The surface covered by this 65-residue minibinder consisted of two exposed strand edges, the largely hydrophobic side chains between them, and an adjoining helix. The target was a DUF4279 domain-containing protein from Megalodesulfovibrio gigas. All the complexes were modeled, so structures and binding outcomes alike are predictions rather than measurements.

Target sequence: MRSVCMSTATCTAQLVIAGRFDPHEFTRLSGMKPTGVRRRGDFIKGTIEQHDQDQWIVATPPRRGGRCEDVLYDLFSLASPHAQNLHFLAQLHGLQSTIRLAVTVEKGASLPVLELSPESLRRMEVLGATLAIHMQPAAD

Starting binder: MKYEKIKESEDGMSLLKSKEDGGYLFEIEDIEPYKDYEYEFKYDSKKDKLYLSVKDKDGNYLKII

Computed backbone of the complex, before any changes:
Amino acid sequence: MRSVCMSTATCTAQLVIAGRFDPHEFTRLSGMKPTGVRRRGDFIKGTIEQHDQDQWIVATPPRRGGRCEDVLYDLFSLASPHAQNLHFLAQLHGLQSTIRLAVTVEKGASLPVLELSPESLRRMEVLGATLAIHMQPAAD
Amino acid sequence: MKYEKIKESEDGMSLLKSKEDGGYLFEIEDIEPYKDYEYEFKYDSKKDKLYLSVKDKDGNYLKII
Repeated sequence: MRSVCMSTATCTAQLVIAGRFDPHEFTRLSGMKPTGVRRRGDFIKGTIEQHDQDQWIVATPPRRGGRCEDVLYDLFSLASPHAQNLHFLAQLHGLQSTIRLAVTVEKGASLPVLELSPESLRRMEVLGATLAIHMQPAAD
Repeated sequence: MKYEKIKESEDGMSLLKSKEDGGYLFEIEDIEPYKDYEYEFKYDSKKDKLYLSVKDKDGNYLKII
């Protein structure tokens, strides 16, 4: 067991299905309500840049102070009833499925170690998703 | 449990694979060299292999390992 006496991280996870499609129709076909939708041409919040893809997004609530992979387990649990259908629909429409894991580490804290269990690998495969991880220090 | 180091960098990134259950351990020693990077993992169950790609802040792939 690793010591976490200085390790404080905030972790979030999102399933992002992206490409050129109608996210509202995707919701209807999948039977799963997203937490967010982005359309091509929508402005990226706080910028003059525009999104270049349509996106269908399911995000978990953030977790603080635990193992980073616990947000992955949260996401897998949320998506589980729909996972094979989401995979099928994404493939049918030529979309990319990505799990985005964002980790924010408090200043001076040890970086978390991410464990990708065989079960997590299997769940990624069922969803047809790659895993993208971004780690950053917390703002002062 | 015994781990086999699959990849490492001079900047302190390590990817290890468990010989016992086939899971992976991903770690970095310091956040500053890597804070502008995105790590992408793709698992190929037929080959039992985890591919790692690294993108910079501009979206350019640096290396596939």

Binder strand 3 made backbone hydrogen bonds from Y24 and F26 to target L116 and L114, while strand 4 paired Y39 and F41 with target I133 and L131. Each round altered the best design so far. All replacements were in the binder, and residues numbered above 65 always belong to the target.

Round 1 tried Y24M and E27Y in strand 3, and predicted binding was reduced. M24 kept the backbone bond to target L116 and the contact with L121, while Y27 still met target V113. Elsewhere, binder Y43 left L121 and binder D44 approached the similarly charged target E125. Those indirect shifts may have contributed, but neither replacement was tested alone.

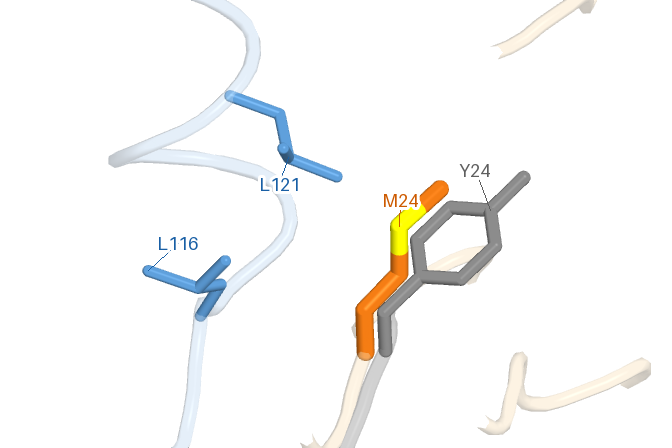
Y24M beside target L116 and L121, with the old side chain gray, the new one orange and target residues blue. Throughout, dashed lines are the polar contacts of just the one model drawn; the text counts only contacts that most of the models share.

Round 2 combined Y39H and Y43F in strand 4 and came out ahead in the prediction. H39 preserved the backbone bond to target I133, and F43 stayed against L121, where shedding a hydroxyl may have suited the nonpolar surroundings. Binder F26 also reached I133, and S45 added a backbone hydrogen bond to target E125. Both replacements were carried forward.

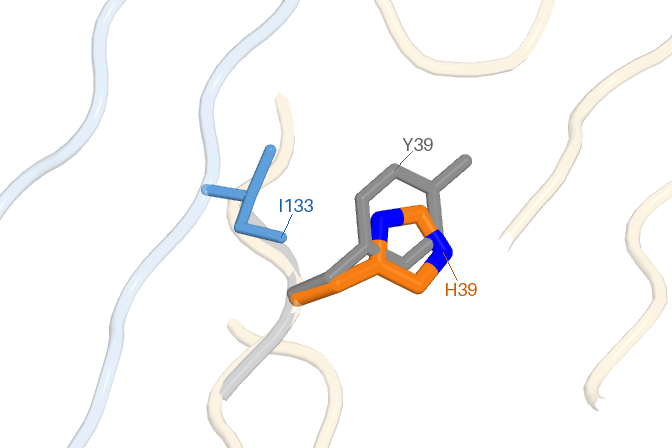
Y39H with target I133.

In round 3, L25S, D36N and E40T underperformed in silico. Binder L25 had rested against target V113 and E115, which the small serine only grazed. T40 lost the hydrogen bond that glutamate had made to target T130, while loop position 36 had little contact to lose. Thinner coverage by both strands was a plausible cause.

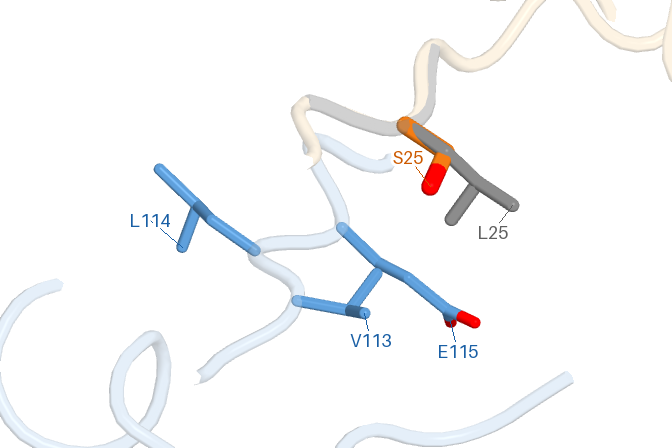
L25S with target V113, L114 and E115.

Round 4 introduced Y24R, Y37R and F43L, which were predicted to diminish binding sharply. The variant could not be placed reliably, so its contacts were unknown. Binder Y37 had been peripheral, but Y24 and F43 had both covered L121 on the target helix. Exchanging those rings for a charge and a smaller side chain may have disrupted that hydrophobic patch.

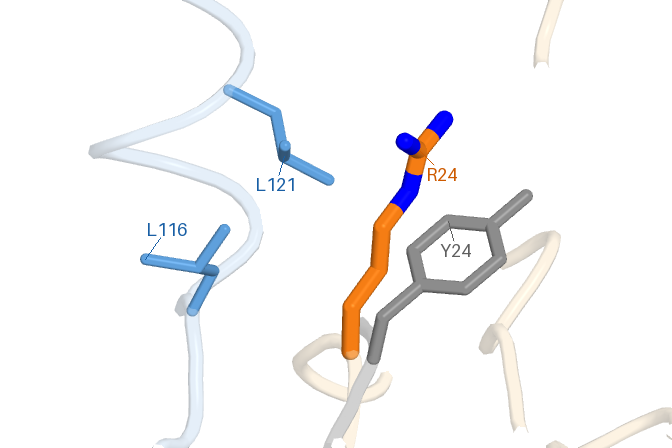
Y24R with target L116 and L121.

Round 5, with E27N, F43Y and L50I, came out far behind in the prediction. N27 largely withdrew from target V113, Y43 still met L121, and position 50 in strand 5 remained marginal to the interface. The restored hydroxyl or altered packing within the binder could have mattered, but these modest contact changes did not explain so large a drop.

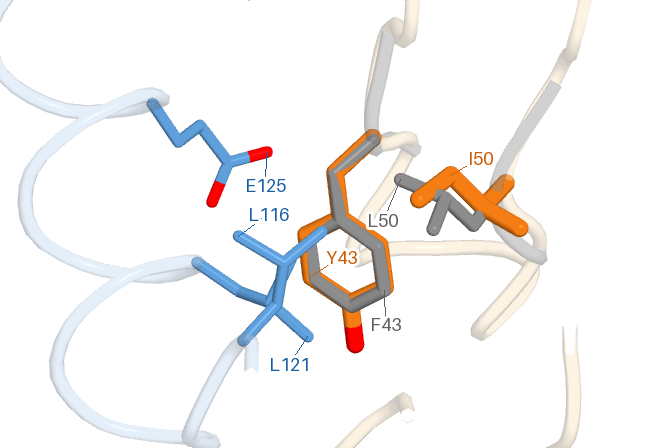
F43Y and L50I with target L116, L121 and E125.

Round 6 brought K7Y, E20D and L62K, and predicted binding improved. These positions, in strand 1, a loop and strand 6, had no persistent target contact before or after. Binder F26 gained target L114 and E38 gained H134, while I28 lost M135 and F41 lost its packing against L131. Any benefit was presumably indirect. All three replacements were kept.

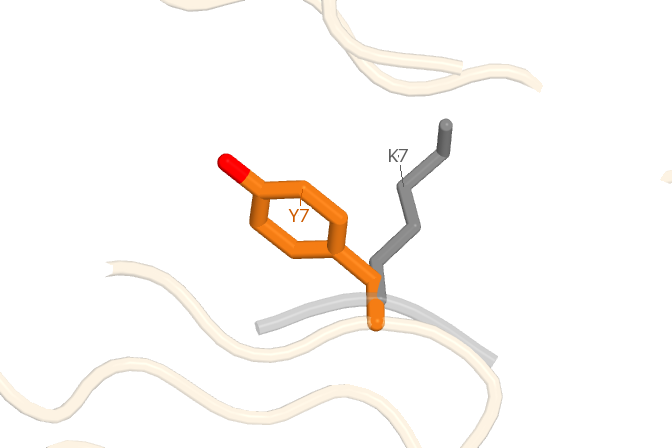
K7Y, with no target residue near enough to draw.

In round 7, K19L, Y34F and Y61E were computed to be strongly unfavorable. Loop residues L19 and F34 only brushed the target, and E61 stayed away from it. Binder D21 came near target E115, a possible repulsion between acids, and the F26 and E38 contacts gained in the previous round disappeared. No single replacement could be blamed.

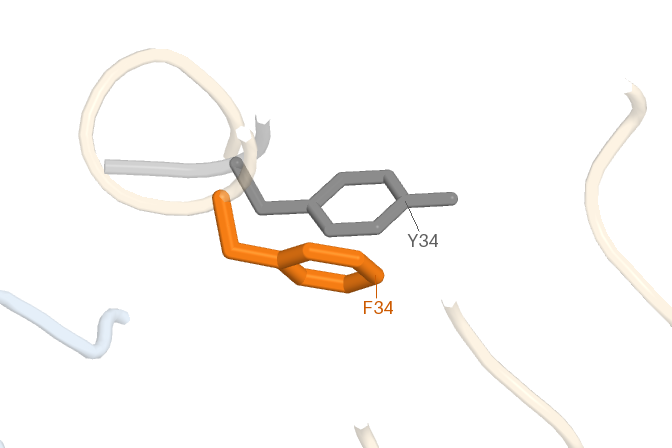
Y34F, with no target residue within drawing distance.

Round 8 tested E27A, E40S and F43W, leaving predicted binding essentially unchanged. Alanine still reached target V113 and tryptophan still covered L121, suggesting some freedom of size at both positions. S40 gave up the hydrogen bond to target T130, while binder D44 moved away from E125, so losses and gains may have canceled. The round 6 design remained the best so far.

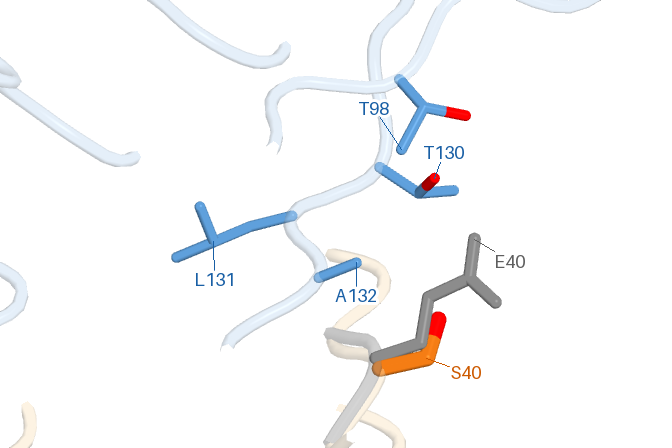
E40S with target T98, T130, L131 and A132.

Round 9 made E27K, I31Y and F41V, and predicted binding was greatly reduced. K27 retained target V113. In the binder loop, I31 had nestled among target V105, L111, M135, Q136 and P137, but tyrosine lost M135 and Q136. V41 kept the backbone bond to target L131 yet no longer reached L116 or I133. A poorer fit at either hydrophobic site could explain the result.

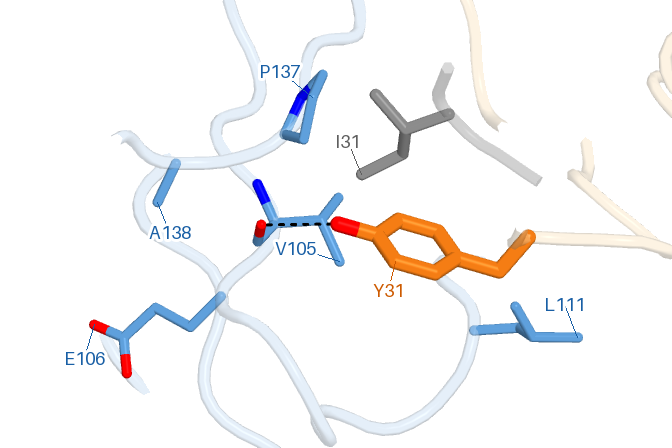
I31Y near target V105, L111 and P137, with the old binder laid onto the new pose.

With L25I and I31V, round 10 came out about level in the prediction. I25 loosened its contact with target V113 and lost E115. V31 gave up target L111 but held the rest of its site, including M135 and Q136, and binder I28 regained M135. A smaller branched side chain thus seemed tolerable at 31, though neither replacement was adopted.

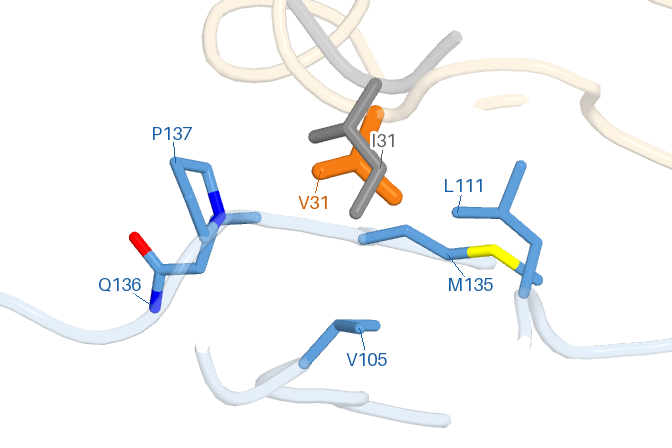
I31V among target V105, L111, M135, Q136 and P137.

Round 11 paired F26Y with E40R and made no appreciable difference in silico. Y26 preserved the backbone bond and the ring contacts with target L114, I133 and M135, suggesting room for a hydroxyl. R40 lost the hydrogen bond to target T130 but lay across T130 and A132. The best design so far stayed the same.

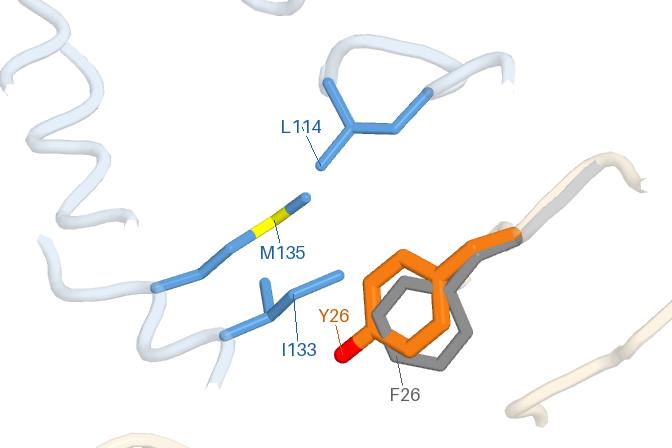
F26Y with target L114, I133 and M135.

In round 12, K19L, E40F and I64L were predicted to boost binding. F40 traded glutamate's hydrogen bond for a ring over target T130 and A132, whose small side chains offer methyl groups to lie against. Neither L19 nor L64 made lasting target contact. The ring was therefore the most direct explanation, although it was not isolated, and arginine had reached the same residues without a net gain. All three were carried forward.

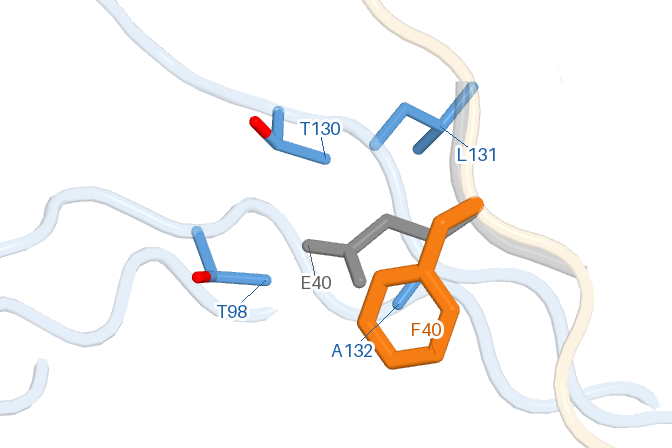
E40F with target T98, T130, L131 and A132.

Round 13 combined G22S, F26Y and I31Y and underperformed badly in silico. S22 settled against target P118, and Y26 again kept the phenylalanine's contacts. Y31, however, lost target V105 and M135, and nearby binder K35 lost both its backbone hydrogen bond to H134 and its contact with P137. Since F26Y had appeared tolerable earlier, suspicion fell on the bulky tyrosine displacing the loop.

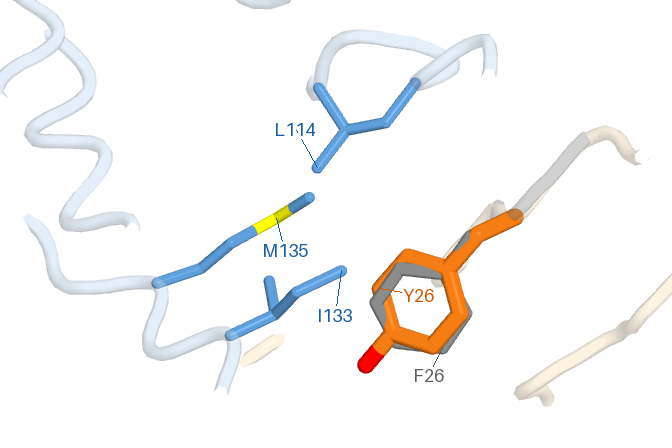
F26Y beside target L114, I133 and M135.

Round 14 tried F41Q and D44Q in strand 4, a pair computed to be highly unfavorable. No dependable bound arrangement emerged. F41 had contacted target L116, L131 and I133, a nonpolar cluster poorly suited to an amide. That mismatch probably outweighed any relief from removing the negative charge near target E125.

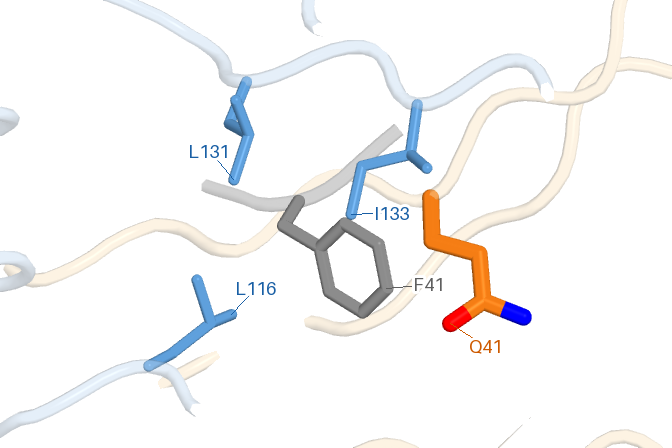
F41Q with target L116, L131 and I133, the variant laid onto the earlier design's pose.

For round 15, Y24F, F26R and F40M came out behind in the prediction. F24 and M40 retained their predecessors' contacts. R26 kept the backbone pairing but lost target M135, and binder F41 lost L116. Placing a charge among hydrophobic target residues was a likely cost, though the other replacements may have contributed.

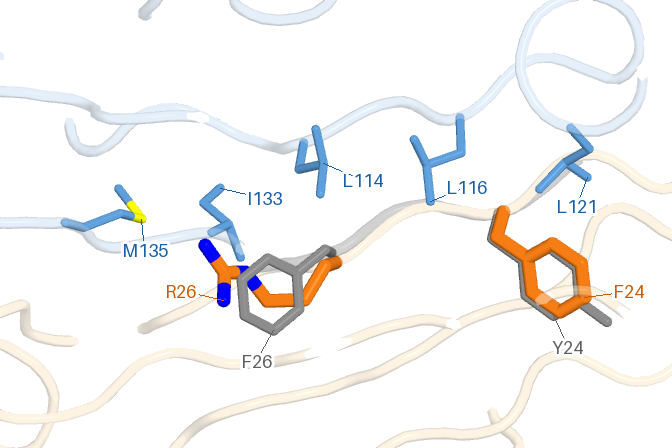
F26R and Y24F with target L114, L116, L121, I133 and M135.

Round 16 introduced E29R and F41Y, and predicted binding fell steeply. Loop position 29 only skimmed target L111 in either form. Y41 held target L131 and I133 but lost L116. Unlike position 26, this site seemed to accommodate a hydroxyl poorly, although an effect of the charge reversal at 29 could not be excluded.

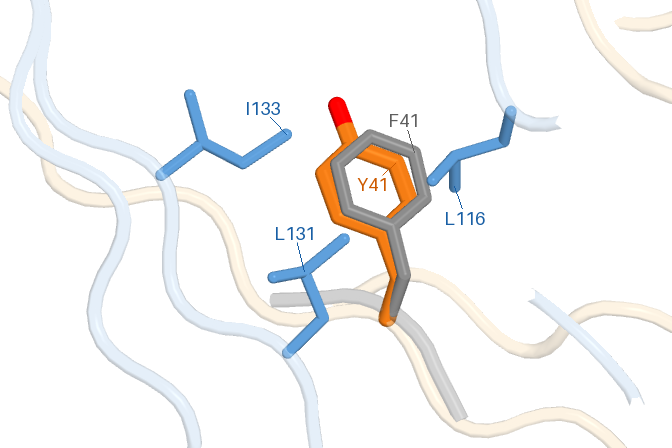
F41Y with target L116, L131 and I133.

In round 17, F26L, E27D and I31L were predicted to diminish binding. L31 kept all of isoleucine's partners, and D27 added a salt bridge to target R2 while retaining V113. L26 stayed on target L114 but fell short of I133 and M135, and binder F41 lost L116. The new charge pair apparently did not make up for the missing ring.

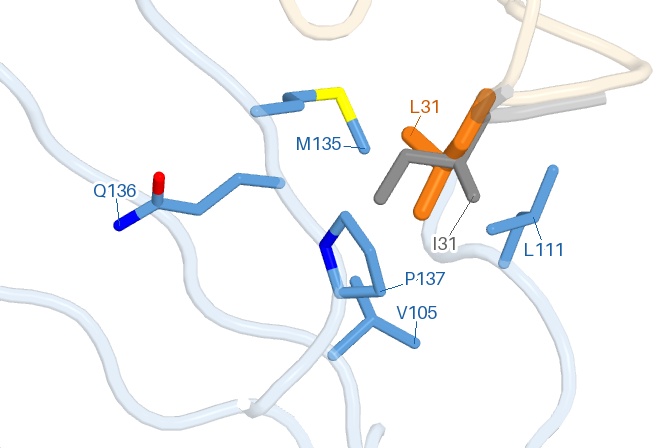
I31L among target V105, L111, M135, Q136 and P137.

The best design overall was the one from round 12, carrying K7Y, K19L, E20D, Y39H, E40F, Y43F, L62K and I64L. It came out far ahead of the start in the prediction, with a confidently modeled interface.

Final binder: MKYEKIYESEDGMSLLKSLDDGGYLFEIEDIEPYKDYEHFFKFDSKKDKLYLSVKDKDGNYKKLI

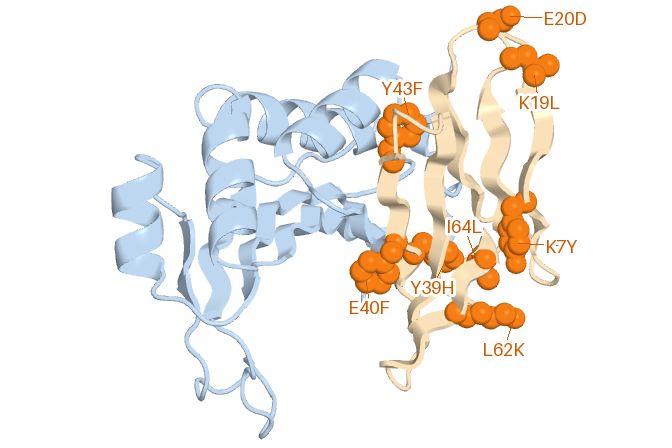
The final complex, with the target pale blue, the binder pale orange and side chains that differ from the start as orange spheres.

For this target, the predictions favored a binder that paired with both strand edges, through the backbones of positions 24, 26, 39 and 41, and covered the hydrophobic surface between them. Because replacements came in groups, the individual preferences are inferences. The clearest were phenylalanine at 41 against target L116, L131 and I133, phenylalanine or tyrosine at 26 spanning L114, I133 and M135, and a compact aliphatic residue such as isoleucine or valine at 31, near V105 and M135.

Around that core, the predictions favored aromatic rings at binder 24 and 43 over target L121, a hydrophobic residue at 25 near V113, and phenylalanine at 40 over T130 and A132. Polar contacts lined the rim, including binder E38 with target R100 and S45 with E125. The choices to avoid, judging by the modeled variants, were a small or more polar side chain at 41, tyrosine at 31, loss of the ring at 26, and removal of both rings covering L121. Intact backbone pairing alone did not preserve predicted binding.